# Designing a minibinder against the Ribonuclease 3 DRBM domain

The target was the DRBM domain of Ribonuclease 3 from *Colwellia psychrerythraea*.

Target sequence: DPKTRLQEFLQGRKIPLPTYEVIDTTGQSHNQEFTVRCQTSVISEVVIAKGTSRRKAEQEAAQQILALIEK

Starting binder: GPPPGAVIARVSRSTFMALIRKILRVLDEEPSDFVDDIDNKLWQAAYVGEDPDIVYIQFSKEDFSEKELRKLLELAKEFPEIAEALREVLAQ

The two are predicted to dock like this:
């Protein structure tokens, strides 16, 4: 789980955990799409990601952040 | 400082991660904003001191709703230190 990997990485370094904010929700019922914004001090840019649930969007944002810090 | 009535559970990192894995299994079975909120709050309540293998988890009625605390207790029954802290907060 990329969100858990990111939190574990940051907690081990005593860095504040990321903040996640839902900035848009479209569709209804079985066709919902969530857009989340994720901000963390480990990168300068804000990450925006989408998913079919709030947590899936958060996971995608965390995956993108992990890809940036692992390079 | 900690809010009035806060109870701190002191556990190994492996115990903390075992609870996190149980929460992840619930989320893998079905999306749930309620359980996702619990996961987020649990991570925010957890901190590490000088020993990286020890995790402190601060539980309080200010940070967690009663419903969230009861769900956490359900998940944490096999972890005595965490369950005891949760029961103590719920008894207030």
């Amino acid at each position: 789980d990329p969100k858990t990997r990111l939190q574990e990485f940051l907690q081990g370094r005593k860095i504040p955990l990321p903040t996640y904010e839902v900035i848009d929700t479209t569709g209804q019922s079985h066709n919902q799409e969530f857009t989340v914004r994720c901000q963390t001090s480990v990168i300068s840019e804000v990450v925006i990601a989408k998913g079919t649930s709030r947590r899936k969007a958060e996971q995608e944002a965390a995956q993108q952040i992990l890809a940036l810090i692992e390079k | 400082g900690p809010p009035p009535g806060a109870v701190i559970a002191r556990v190994s990192r492996s115990t903390f991660m075992a609870l996190i894995r149980k929460i992840l299994r619930v989320l893998d079975e079905e999306p749930s904003d309620f359980v996702d909120d619990i996961d987020n709050k649990l991570w925010q309540a957890a901190y590490v001191g000088e020993d990286p293998d020890i995790v402190y988890i601060q539980f309080s009625k200010e940070d967690f709703s009663e419903k969230e605390l009861r769900k956490l207790l359900e998940l944490a029954k096999e972890f005595p230190e965490i369950a005891e802290a949760l029961r103590e907060v719920l008894a207030q």

All structures and effects on binding were computed, and none was tested experimentally.

## Variant 1: position 36

The mutation was D to S at position 36, in the binder's second helix. D36 had formed salt bridges with target K3, R54 and R55 while lying near the like-charged E58.

Predicted binding after this mutation was weaker, so the starting binder remained the working design. S36 only grazed target R55 and E58. Serine was probably too small to replace the lost salt bridges with packing.

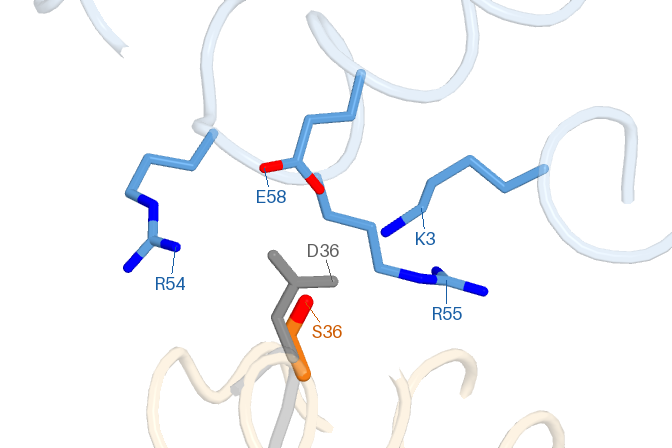
D to S at position 36, with the old side chain gray, the new one orange, and target K3, R54, R55 and E58 blue. Only one of the repeated predictions is pictured each time, with dashes for its possible hydrogen bonds; the description keeps to bonds found in a majority of the models.

## Variant 2: positions 37 and 43

This variant combined D to Y at position 37 and W to H at position 43, both in the second helix. D37 had paired with target R54, and W43 had rested against target Q7, E8, Q11 and L17.

With these mutations, the modeled hold on the target loosened sharply, and both were discarded. No reliable bound arrangement emerged. Losing either the charge pair or tryptophan's broad ring could have been responsible.

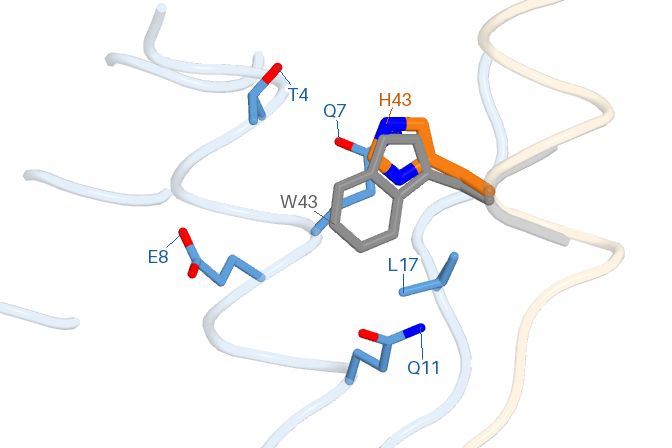
W to H at position 43, overlaid on the earlier pose, with target T4, Q7, E8, Q11 and L17.

## Variant 3: positions 43 and 47

The mutations were W to F at position 43 and Y to D at position 47. W43 had covered the target patch around Q7 and L17, while Y47, in a binder loop, had just brushed target Q11.

The predicted takeaway was a large deterioration in binding, and neither was kept. The binder's placement became uncertain. Phenylalanine may have been too small a substitute, although the new loop charge could also have mattered.

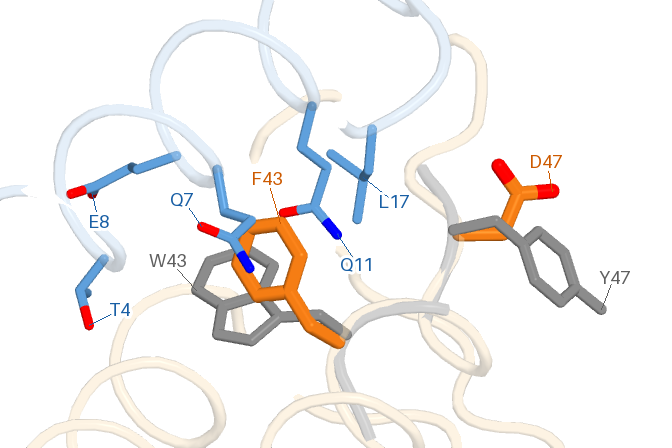
W to F at position 43 and Y to D at position 47, overlaid on the earlier pose, near target Q7, E8, Q11 and L17.

## Variant 4: position 36

Here the mutation was D to M at position 36, replacing the acid that bridged target K3, R54 and R55.

Computed binding was stronger, and this variant became the working design. M36 lay against target R54, R55 and E58. Binder L27 gained a backbone hydrogen bond and D28 a salt bridge to target R55, while binder D33 and D39 lost contacts. Methionine probably suited the hydrocarbon stems of these charged target residues while avoiding repulsion from E58.

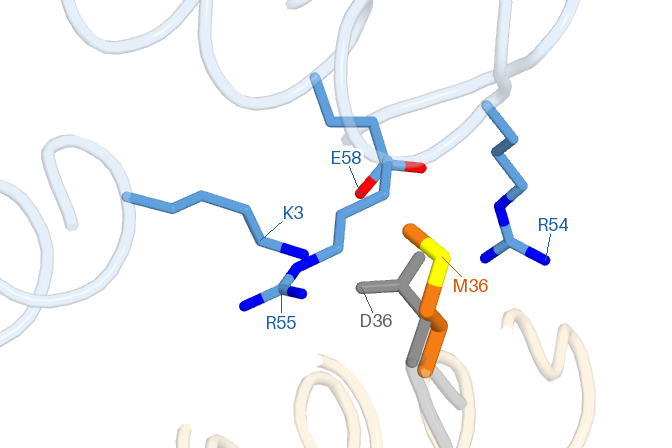
D to M at position 36, with target K3, R54, R55 and E58.

## Variant 5: positions 24, 27 and 37

This variant carried L to K at position 24, L to D at position 27 and D to Y at position 37. In the first helix, L24 had touched target D1, and L27 had packed and hydrogen-bonded with target R55. D37 had paired with target R54.

The predicted hold loosened greatly, and the set was dropped. No dependable complex was obtained. The new charges might have looked complementary, but they came at the expense of two leucines and an existing salt bridge.

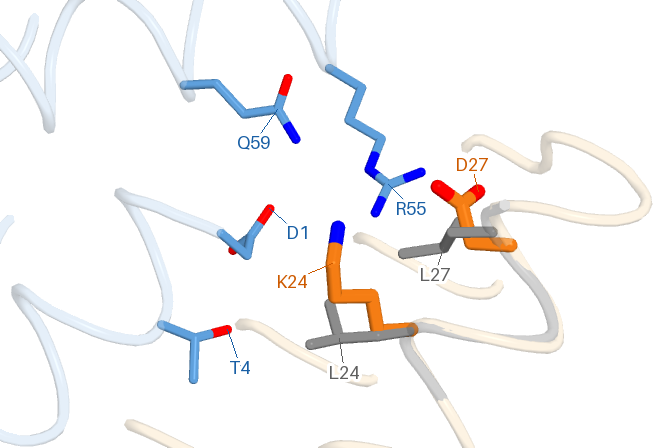
L to K at position 24 and L to D at position 27, overlaid on the earlier pose, with target D1, T4, R55 and Q59.

## Variant 6: position 24

The mutation was L to D at position 24, where leucine had leaned on target D1.

In the model, binding held about steady, and the working design kept L24. D24 still touched target D1 and added a hydrogen bond to target T4. Repulsion between the two aspartates and the loss of binder L27's backbone hydrogen bond may have offset that gain.

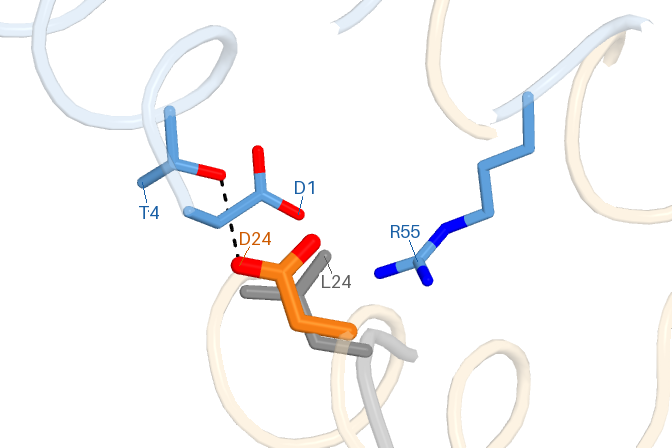
L to D at position 24, with target D1, T4 and R55.

## Variant 7: positions 13, 50 and 55

The mutations were R to I at position 13, E to F at position 50 and V to L at position 55. R13, in the first helix, had formed a salt bridge with target E8. Loop residue E50 and strand residue V55 had only skimmed target K14 and Q11, respectively.

Predicted binding was much weaker, and none was retained. The model could not place the binder with confidence. Losing arginine's charge pair was one plausible cause, though the other mutations could have disturbed the fold.

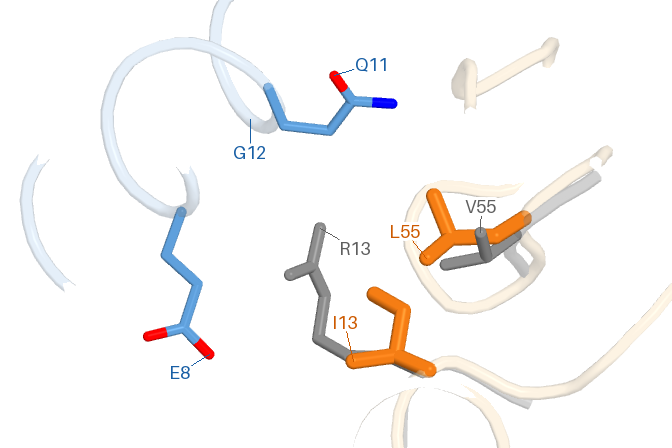
R to I at position 13 and V to L at position 55, with target E8, Q11 and G12.

## Variant 8: positions 24, 36 and 88

This variant combined L to D at position 24, M to Y at position 36 and E to K at position 88. L24 had touched target D1, and M36 had lain against target R54, R55 and E58. E88, in the fourth helix, had made no lasting contact.

The modeled hold tightened, and all three entered the working design. Y36 preserved the packing and added hydrogen bonds to target K3 and E58. D24 again bonded to target T4, and K88 stayed out of contact. Tyrosine's ring and hydroxyl offered a plausible explanation, since D24 alone had been neutral, but their contribution was not isolated.

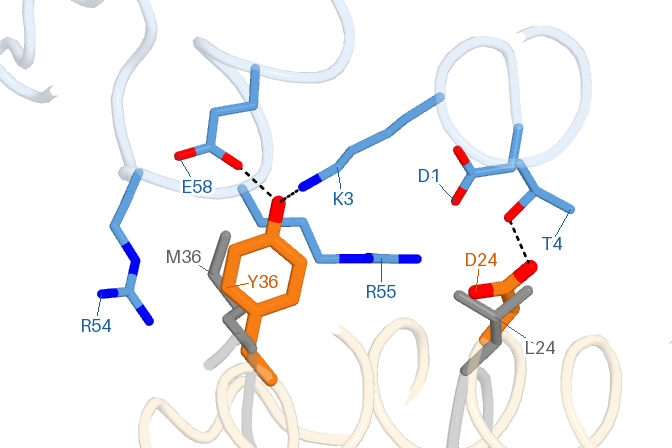
M to Y at position 36 and L to D at position 24, with target D1, K3, T4, R54, R55 and E58.

## Variant 9: positions 33, 43 and 48

The mutations were D to S at position 33, W to F at position 43 and V to F at position 48. D33, in the second helix, had grazed target R54. W43 had spanned target Q7, E8, Q11 and L17, and loop residue V48 had also met Q11.

The computed result was a severe deterioration in binding, so the working design stood. No trustworthy binding mode appeared. Shrinking position 43 while enlarging position 48 may have spoiled the fit around target Q11.

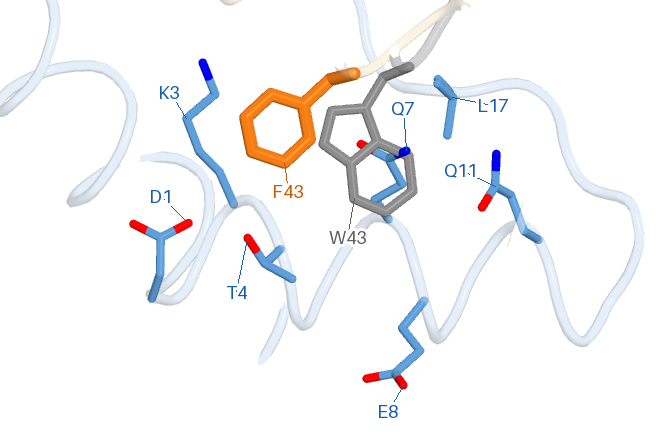
W to F at position 43, with target residues including Q7, E8, Q11 and L17.

## Variant 10: positions 13 and 43

This variant paired R to N at position 13 with W to V at position 43. R13 had hydrogen-bonded to target Q11 and the backbone of E8, beside the patch W43 covered.

Binding was predicted to be far weaker, and both were rejected. N13 made no persistent contact, V43 reached only target Q7, and binder G49 lost its backbone hydrogen bond to target K14. Both replacements seemed too short to maintain this end of the interface.

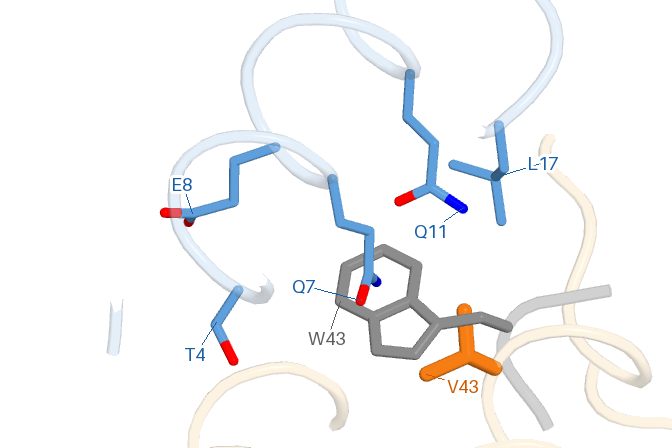
W to V at position 43, with target T4, Q7, E8, Q11 and L17.

## Variant 11: positions 20, 27 and 37

The mutations were I to V at position 20, L to I at position 27 and D to E at position 37. I20, in the first helix, had brushed target T4, L27 had rested on target R55, and D37 had paired with target R54.

The expected hold loosened drastically, and the set was abandoned. The bound arrangement was uncertain. Each mutation preserved chemical character, suggesting that side-chain length or branching mattered at one or more of these positions.

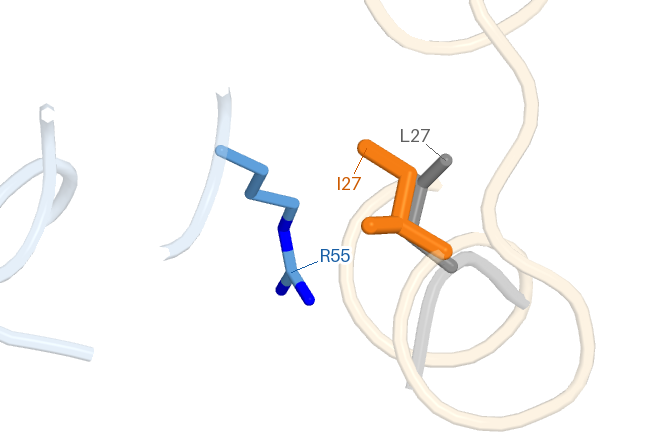
L to I at position 27, overlaid on the earlier pose, with target R55.

## Variant 12: positions 31 and 39

This variant combined P to G at position 31, in a loop, and D to Q at position 39, in the second helix. Neither residue had been in steady contact with the target in the working design.

Predicted binding improved, and both were carried forward. Neither new residue made steady contact either, although binder W43 traded packing against target E8 for T4. The contacts did not explain the gain.

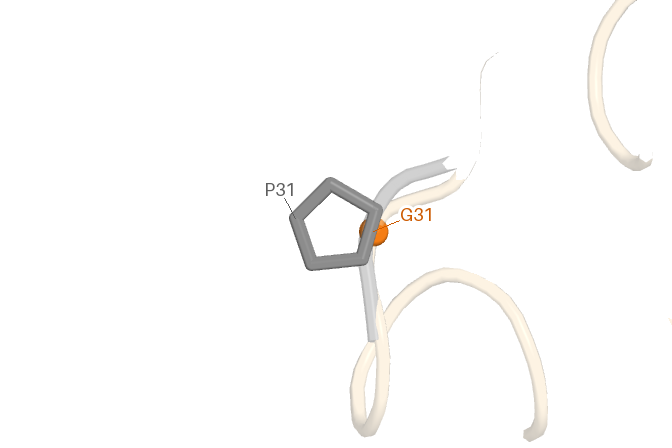
P to G at position 31, with no target residue close enough to be drawn.

## Variant 13: positions 36 and 81

The mutations were Y to D at position 36 and E to K at position 81. Y36 had packed against target R54, R55 and E58 and hydrogen-bonded to K3 and E58. E81, in the fourth helix, had lacked stable contacts.

Modeled binding was much weaker, and neither was adopted. D36 formed salt bridges with target K3 and R54 but put a negative charge beside E58, while K81 remained uninvolved. The bridges probably could not repay the lost ring, though K81's effect was not tested separately.

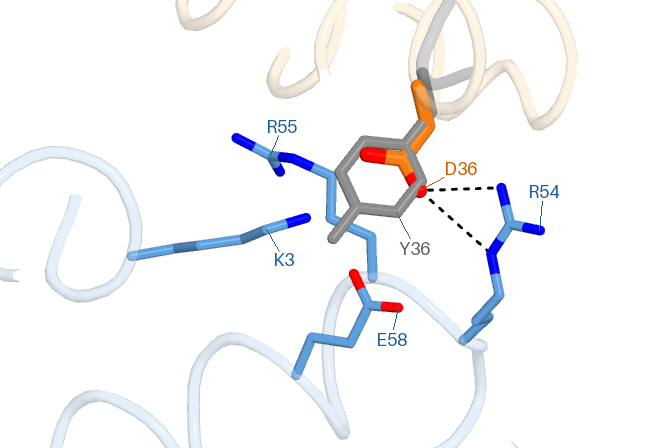
Y to D at position 36, with target K3, R54, R55 and E58.

## Variant 14: positions 13 and 33

This variant carried R to Q at position 13 and D to L at position 33. R13 had hydrogen-bonded to target E8 and Q11, while D33 had only grazed target R54.

The predicted hold loosened, leaving the working design unchanged. Q13 merely skimmed its former partners, and L33 stayed marginal. The loss of arginine's hydrogen bonds was the likelier cause.

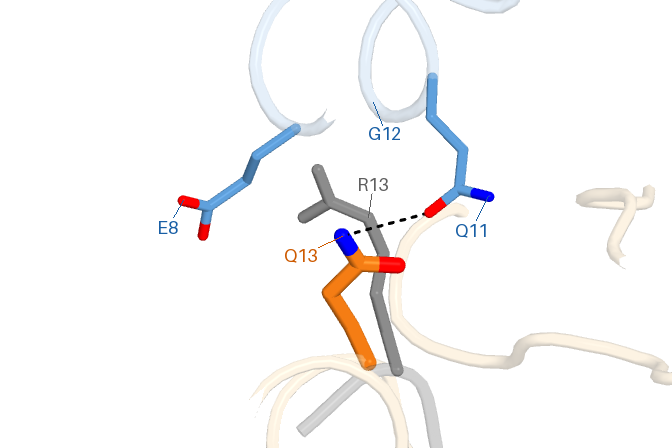
R to Q at position 13, with target E8, Q11 and G12.

## Variant 15: position 16

The mutation was F to S at position 16, in the first helix, where the ring had lain against target Q11.

Computed binding stayed about level, and F16 was retained. S16 made no steady contact, while binder W43 regained packing against target E8. The ring appeared dispensable, perhaps because other binder residues also engaged Q11.

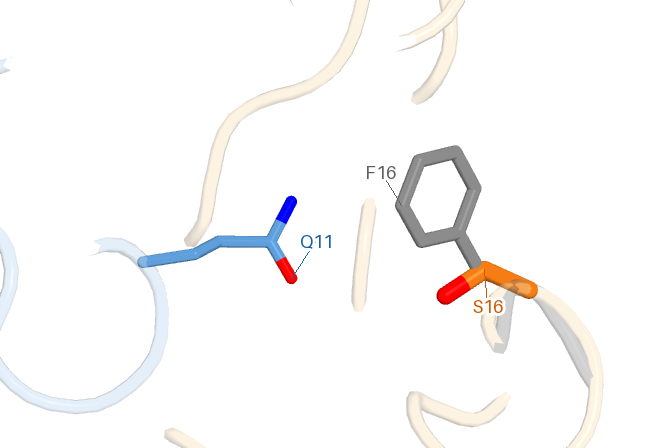
F to S at position 16, with target Q11.

## Variant 16: position 36

The mutation was Y to E at position 36, replacing the ring that had contacted target K3, R54, R55 and E58.

Predicted binding was far weaker, and Y36 stayed. E36 formed salt bridges with target K3 and R55 but sat near the like-charged E58 and no longer packed against it or R54. This single mutation suggested that broad packing and hydrogen bonds served the site better than charge pairing.

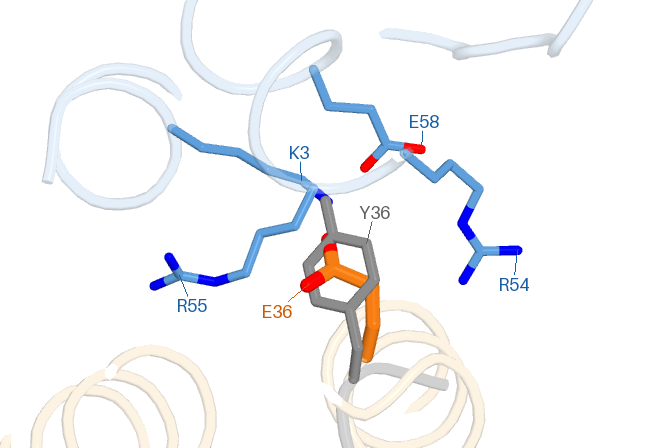
Y to E at position 36, with target K3, R54, R55 and E58.

## What the predictions favored

The best design was variant 12, with a confidently modeled interface and far stronger predicted binding than the starting binder. It carried D24, G31, Y36, Q39 and K88.

Final binder: GPPPGAVIARVSRSTFMALIRKIDRVLDEEGSDFVYDIQNKLWQAAYVGEDPDIVYIQFSKEDFSEKELRKLLELAKEFPEIAEALRKVLAQ

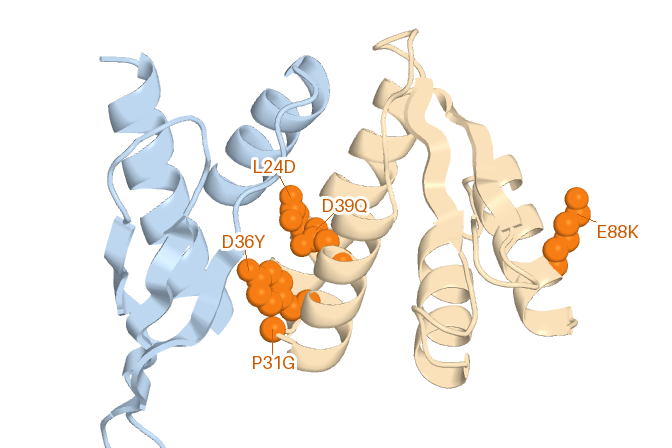
The final complex, with the target pale blue, the binder pale orange, and side chains that differ from the start as orange spheres.

The predictions favored a large, uncharged side chain at binder position 36. Tyrosine could both pack against target R54, R55 and E58 and hydrogen-bond to K3 and E58. Serine and the acids fared poorly there, despite the surrounding positive charges.

They also favored keeping W43 across target T4, Q7, Q11 and L17, the long R13 reaching target E8 and Q11, L27 against target R55, and D37 paired with target R54. Every variant that replaced one of these had weaker predicted binding, although each also carried other mutations. Position 24 tolerated leucine or aspartate, and position 16 tolerated serine. The main things to avoid were an acid beside target E58 and smaller side chains at binder positions 13 and 43.